# Reading an antibody interface with a bacterial peroxiredoxin

A glutamine on one helix of this bacterial peroxiredoxin sits against the first heavy-chain loop of an antibody Fv, hydrogen bonded to both backbone and side chain. Around it lie a nonpolar helical patch and several acidic residues. All structures here are computed, and every statement about binding is a prediction from those models, not a measurement.

Target sequence: MDEPLNLVLFSGTDDKLQAAAVLAAGAAALGKPVNVFLQYWALDAFRRDRIDRDHGLAPEAGPEGRTHVDDLRKAGQASWSETLRQAKDLGSIDIQACSLSMDLLGISESDLDPLVDGVEGVTAFYLNAGEGHMVFI

Starting antibody: VH: QVQLVQSGAEVKKPGSSVKVSCKASGYNITGYTLNWVRQAPGQGLEWMGWILSYLRLEYYNPKFKGRVTITADKSTSTAYMELSSLRSEDTAVYYCARSASGGGMGYWGQGTTVTVSS VL: DIVMTQSPDSLAVSLGERATINCRSSQSLSYRRTNNFLEWYQQKPGQPPKLLIYKASNRASGVPDRFSGSGSGTDFTLTISSLQAEDVAVYYCFHGMNGQKTFGGGTKVEIK

Co-folded model of the target and the binder:
Amino acid sequence: MDEPLNLVLFSGTDDKLQAAAVLAAGAAALGKPVNVFLQYWALDAFRRDRIDRDHGLAPEAGPEGRTHVDDLRKAGQASWSETLRQAKDLGSIDIQACSLSMDLLGISESDLDPLVDGVEGVTAFYLNAGEGHMVFI
Amino acid sequence: QVQLVQSGAEVKKPGSSVKVSCKASGYNITGYTLNWVRQAPGQGLEWMGWILSYLRLEYYNPKFKGRVTITADKSTSTAYMELSSLRSEDTAVYYCARSASGGGMGYWGQGTTVTVSS
Amino acid sequence: DIVMTQSPDSLAVSLGERATINCRSSQSLSYRRTNNFLEWYQQKPGQPPKLLIYKASNRASGVPDRFSGSGSGTDFTLTISSLQAEDVAVYYCFHGMNGQKTFGGGTKVEIK
């Protein structure tokens, strides 16, 4: 197996989560393993009761961003969560919730969507990251 | 409901090409991974490749050595599999299959028989 | 490439009895806590395949409780706890790990 792509997800907006899902899908298609570490607002977006709701766009998207997203949705593009589910079907992707962020948000493991594989601390994430590229979104 | 309807049976000569279509209803074909799988008479299933076209991602079984091309047309919600340089061992039923959200190929076309004979 | 080996090639089982089908992969089908990129498909004569089990042990929508999948790593089992007449079919294991996908050779299940 190649060295993993390590994605640390902080932002919980739909556009940034979609960017992360695209990177994961591309890595999976190449047979490259992916480790995903969910922090703060990205973790919040993976809650069972929130994963399918609208999380808005990053501030730099501006009013034109909404129009572009609407056009893509009309073209039939899947949501970021569905893109990530498909990526997991295509390749080796492990998605872990940050234990500290869980405490901060007051959520338990049962609150998380089944897309999340477990809970771990940052040192476990670093150990599993190996020498792979690390990307923060 | 998700439904995949394939084009009709084809009879081809060795050395020619065949292009099988797979029309999706109930969803847009570009939004989900679409696989092509074939089955020669009396034989098992053989995976040929997949496409996830809205991400421009694809993967082909190297056993076909670049003879297979999978495409999709979002305006007609139709996918295509083209197999070139046909040989008699390419005689098979060809299936398209879409991924399910939980995983696996959950939706299958009815199959298209391609016969390669001299 | 990952080789998938099914056993037995064919199996005859009396109605109401248990059928057990085995699948072995040449490499582990697990990655960390994301487990078991192993699927089971059923194919009846003249029909396309049907997904039974995904991720080694999850029943697909509409699949009866008598079908169960188990195993991890390189060794997997499909069990039909009480064989019914409509279960006469060929069963295939399948992996979709690392972009590449491969079927096992199939196991024909018949009524004894």

H: and L: mark the antibody's heavy and light chains, each numbered sequentially, and residues without a prefix belong to the target. Each trial is built on and compared with the reference, the best design so far.

## Trial 1

Q: What does L:R32Y + L:F37S + L:E39L do?

A: The design is predicted to bind much more weakly. In CDR-L1, L:R32 forms salt bridges with D94 and E120 and a hydrogen bond to N35, whereas tyrosine only rests against N128. L:S37 gives up G91 and S92, and the pose shifts. L:E39L removes a negative charge near D89, but the lost salt bridges probably outweigh any relief.

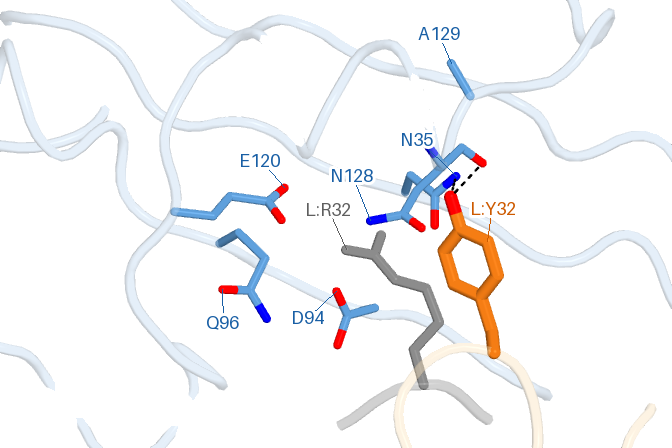
L:R32Y near N35, D94, E120 and N128, with the old side chain gray, the new one orange and target residues blue. Dashes in these pictures mark polar contacts in a single prediction; the discussion ignores those that don't recur across predictions.

## Trial 2

Q: How does H:G104Y + L:N98I fare?

A: Predicted binding is far weaker, and the model cannot place the antibody reliably. In the reference, the backbone of H:G104 in CDR-H3 bonds to D89, and L:N98 grazes the region around L90. Tyrosine may be too bulky for the glycine's place, but there are no dependable new contacts to check.

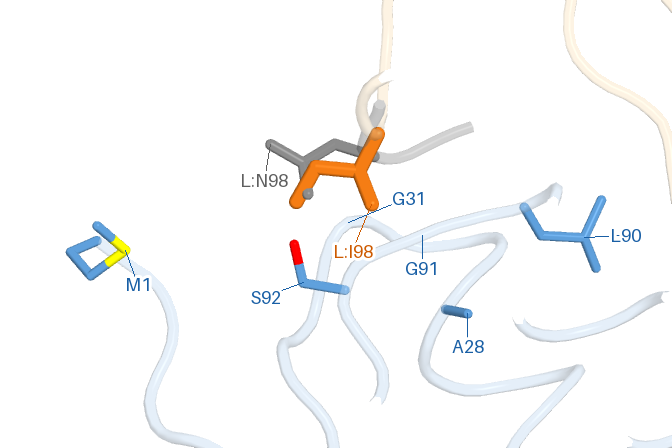
L:N98I with A28, G31, L90 and S92.

## Trial 3

Q: What follows from H:N28Y + H:Y54H?

A: The antibody is predicted to bind more weakly. H:Y54 in CDR-H2 lies against Q77 and A78 and hydrogen bonds to T83, while the shorter histidine only brushes Q86. H:Y28 finds no stable partner. Losing the tyrosine's combination of ring and hydroxyl is the likelier cause.

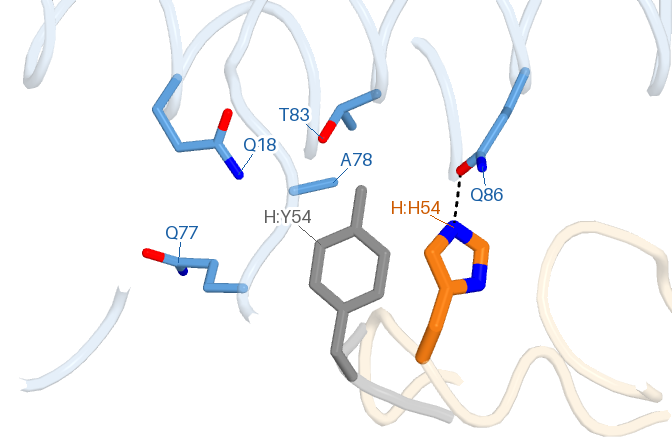
H:Y54H with Q77, A78, T83 and Q86.

## Trial 4

Q: What happens with H:Y59F + L:T34K + L:M97Q?

A: Modelled binding weakens. L:K34 gains a hydrogen bond to the D117 backbone and L:Q97 gains one to S92, where both old residues made only light contact. H:F59 skims A29 as the tyrosine did. These contacts do not explain the decline.

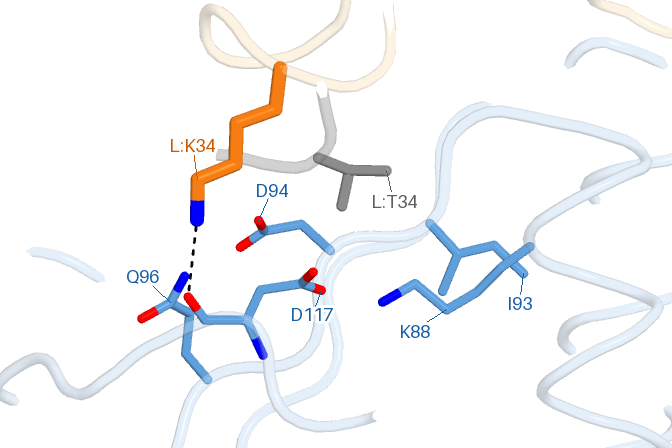
L:T34K with K88, D94 and D117.

## Trial 5

Q: What is the effect of H:Y32P + H:G103E + L:K101S?

A: The design is expected to bind much more weakly. H:P32 meets D89 instead of Q86, and neighboring H:T33 loses its hydrogen bonds to Q86, perhaps because proline distorts CDR-H1. The other substitutions add a negative charge and remove a positive one near D89, which may compound the damage.

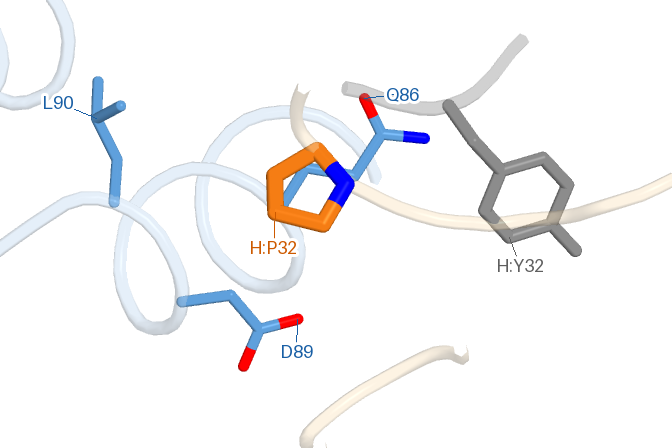
H:Y32P with Q86, D89 and L90, the old binder overlaid on the new pose.

## Trial 6

Q: How does H:G104D + L:Y31F + L:R33N compare?

A: It is predicted to bind more weakly. H:D104 loses the backbone bond to D89, plausibly through charge repulsion. L:F31 stays against P33 and S92 but has no hydroxyl to bond with N35, and L:N33 lets go of Q96. H:W50 also loses L90, so the disruption is widespread.

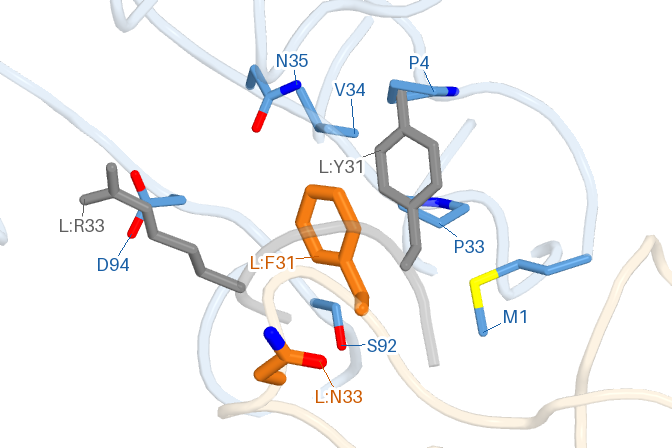
L:Y31F + L:R33N with P33, N35, S92 and D94, the old binder overlaid on the new pose.

## Trial 7

Q: What comes of H:Y32H + H:Y54W?

A: Weaker binding is predicted. Tryptophan covers Q77, A78 and T83 and hydrogen bonds to Q86 in place of T83. However, H:H32 leaves Q86, H:T33 loses its bonds to that residue, and H:G104 loses D89. The larger ring may unsettle its neighbors, though histidine could also be responsible.

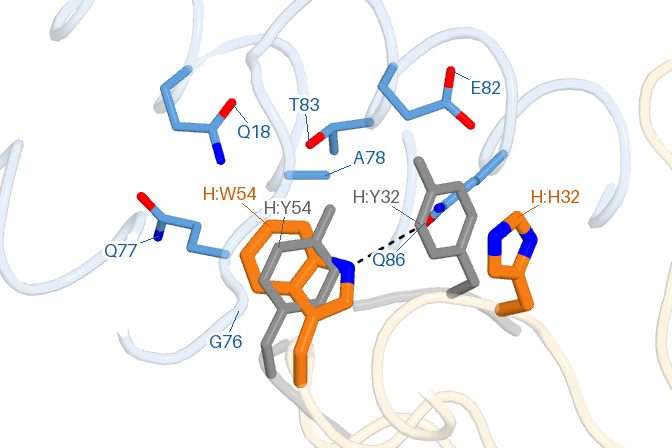
H:Y54W + H:Y32H with Q77, A78, T83 and Q86.

## Trial 8

Q: What does H:Y32F + H:L52I + H:S101V do?

A: Predicted binding is essentially unchanged. H:I52 sits more snugly against L90, while H:F32 loosens from Q86 and H:V101 loses faint contact with E82 and R85. L:N98 gains a backbone bond to L90 as H:G104 loses its bond to D89. Gains and losses appear to cancel.

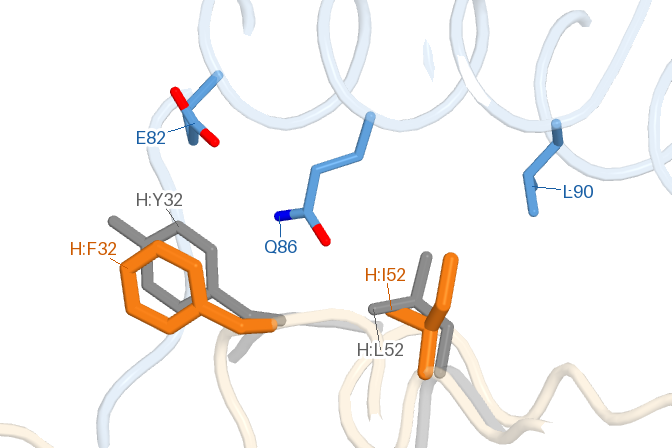
H:Y32F + H:L52I with E82, Q86 and L90.

## Trial 9

Q: How does H:T33V + L:F37T fare?

A: The design is predicted to bind more tightly and becomes the reference. Valine gives up threonine's side-chain hydrogen bond to Q86 but keeps the backbone one and nestles against Q86 and L90. L:T37 drops the contacts with G91 and S92. A fully nonpolar side chain plausibly suits L90, although neither substitution is tested alone.

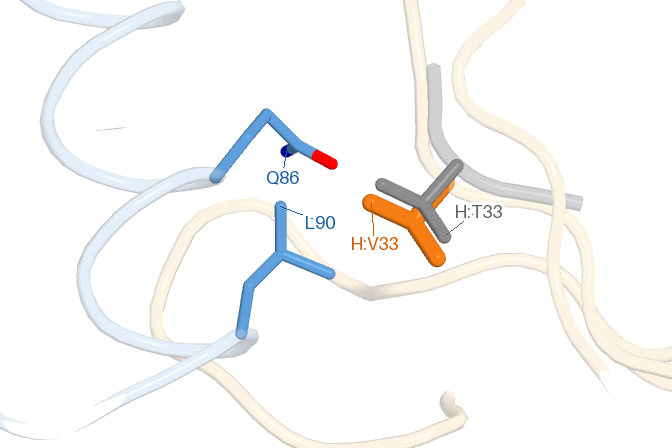
H:T33V with Q86 and L90.

## Trial 10

Q: What follows from H:Y32N + L:T34W?

A: The model predicts weaker binding. H:N32 keeps Q86 but loses E82, and H:S99 loses its hydrogen bond to Q86. L:W34 leaves D117 and spreads across P33, N35 and S92 through D94, while L:R32 loses its salt bridge to D94. The added surface may not repay that loss.

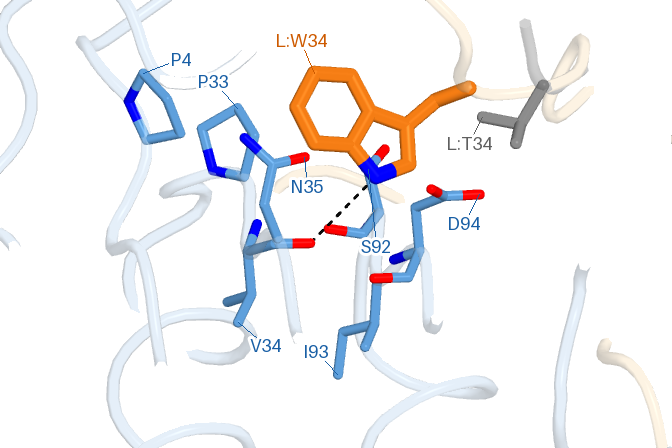
L:T34W with P33, N35, S92 and D94, the old binder overlaid on the new pose.

## Trial 11

Q: What happens with H:Y32N + L:N98Q?

A: The design is predicted to bind about as tightly as the reference. H:N32 again keeps only Q86, and L:Q98 settles against G31, which asparagine merely grazed. This points to L:T34W as the liability in trial 10, unless glutamine is masking a cost here.

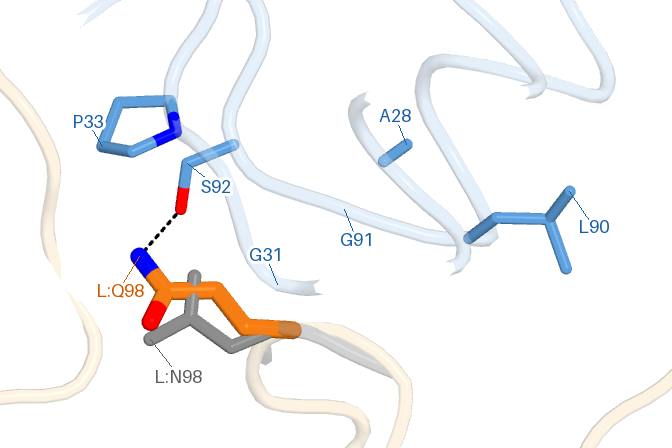
L:N98Q with G31, P33 and L90.

## Trial 12

Q: What is the effect of H:A100S + L:G96K + L:G99P?

A: Tighter binding is predicted, and all three substitutions enter the reference. In CDR-L3, L:K96 forms a salt bridge with D89 and a hydrogen bond to its backbone, where glycine hardly made contact. L:P99 rests against G31, and L:K101 gains a bond to the L90 backbone. H:S100, like alanine, has no lasting contact. Charge pairing is the likeliest contributor, though it is not isolated.

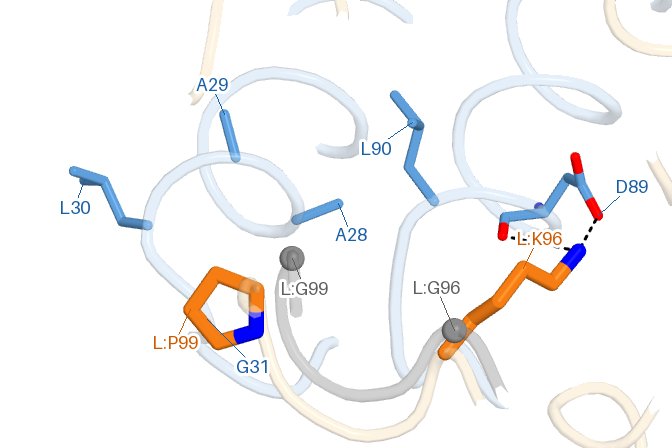
L:G96K + L:G99P with G31, D89 and L90.

## Trial 13

Q: How does H:Y54H + L:Y31E + L:K96Y compare?

A: It is predicted to bind far more weakly. H:H54 loses T83, L:E31 abandons P33, N35 and D94, and L:Y96 touches D89 without a salt bridge. L:R33 picks up D94 and E120 as L:R32 loosens from them, which apparently cannot offset losses across the site.

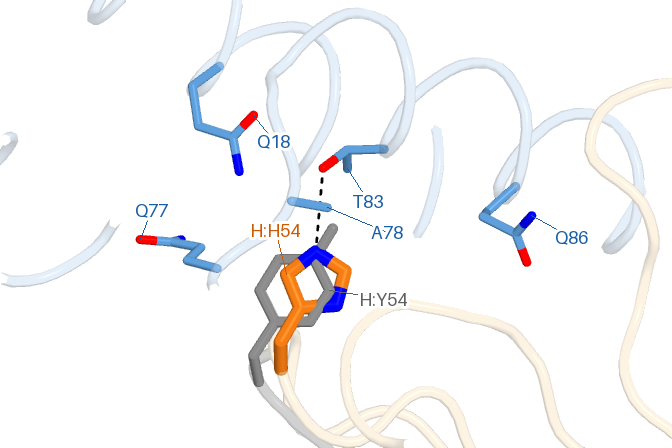
H:Y54H with Q77, A78 and T83.

## Trial 14

Q: What comes of H:G31S + L:T37F?

A: Expected binding stays about level, so the reference stands. H:S31 bonds to the backbone of G76 and A78 in place of glycine's bond to Q86. The restored L:F37 regains G91 and S92, with no evident net benefit.

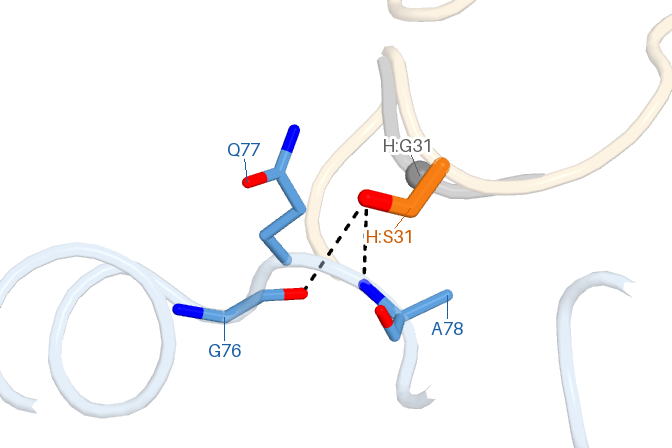
H:G31S with G76, Q77 and A78.

## Trial 15

Q: What does H:G102P + L:T37F do?

A: Predicted binding holds steady. Neither glycine nor proline at H:102 holds the target, and L:F37 again lies against G91 and S92. The ring thus seems dispensable, which suggests that H:T33V drives the gain in trial 9.

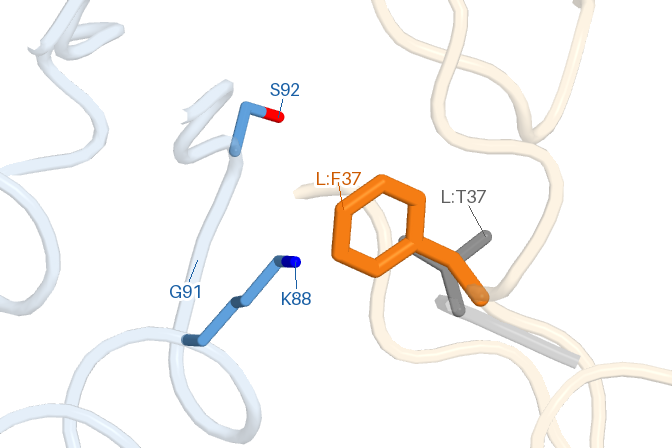
L:T37F with K88, G91 and S92.

## Trial 16

Q: How does H:G31S + H:G103L + L:R33N fare?

A: The antibody is predicted to bind more tightly, and this design becomes the reference. H:S31 bonds to the G76 backbone while keeping its backbone bond to Q86. L:N33 gives up arginine's bond to the V119 backbone. H:L103 only brushes D89, as glycine did, but H:S99 and H:G102 now bond to D89 in place of H:G104, and H:S101 meets R85. Leucine may help indirectly by reshaping CDR-H3.

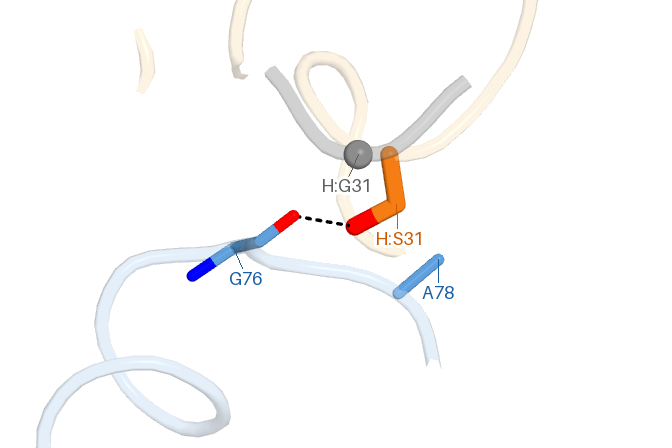
H:G31S with G76 and A78.

## Trial 17

Q: What follows from H:N28Y + H:L55G + L:N35S?

A: Modelled binding is much weaker. H:Y28 makes firmer contact with A75 and G76, but H:G55 loses V22 and H:Y54 loses its bond to T83. L:S35, probably too short, forfeits asparagine's hydrogen bonds to K88, D94 and the I93 backbone.

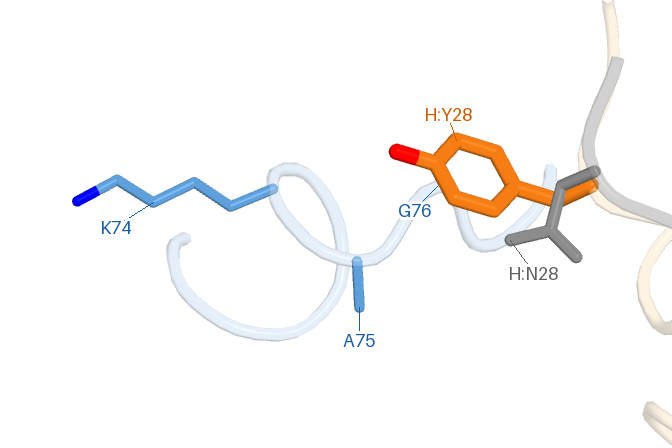
H:N28Y with K74, A75 and G76.

## The resulting design

The best design comes from trial 16 and is predicted to bind far more tightly than the start, with a confidently modelled interface. It carries H:G31S + H:T33V + H:A100S + H:G103L + L:R33N + L:F37T + L:G96K + L:G99P.

Its sequence: VH: QVQLVQSGAEVKKPGSSVKVSCKASGYNITSYVLNWVRQAPGQGLEWMGWILSYLRLEYYNPKFKGRVTITADKSTSTAYMELSSLRSEDTAVYYCARSSSGLGMGYWGQGTTVTVSS VL: DIVMTQSPDSLAVSLGERATINCRSSQSLSYRNTNNTLEWYQQKPGQPPKLLIYKASNRASGVPDRFSGSGSGTDFTLTISSLQAEDVAVYYCFHKMNPQKTFGGGTKVEIK

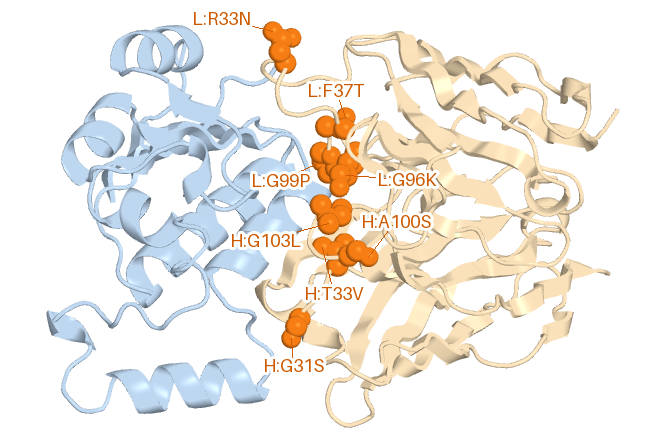
The final complex, with the target pale blue, the binder pale orange and side chains that differ from the start as orange spheres.

## What this target wants

Because substitutions come in groups, these preferences are inferences. The predictions favor positive charge facing the acidic residues, with L:R32 at D94 and E120 and L:K96 at D89. They favor nonpolar side chains along the helices: H:V33 and H:W50 at L90, and H:L55 and H:L57 at V22, A25 and A29.

Tyrosines that combine surface contact with a hydrogen bond suit H:54, facing T83, and L:31, facing P33 and N35. Backbone bonds from CDR-H1 to Q86 and from CDR-H3 to D89 are worth preserving, as is asparagine at L:35.

The predictions disfavor designs that add acidic residues near D89 or D94, replace H:G104 with tyrosine, put proline at H:32 or tryptophan at L:34, or strip H:55 of its side chain. New contacts are a poor guide when established ones are lost to make them.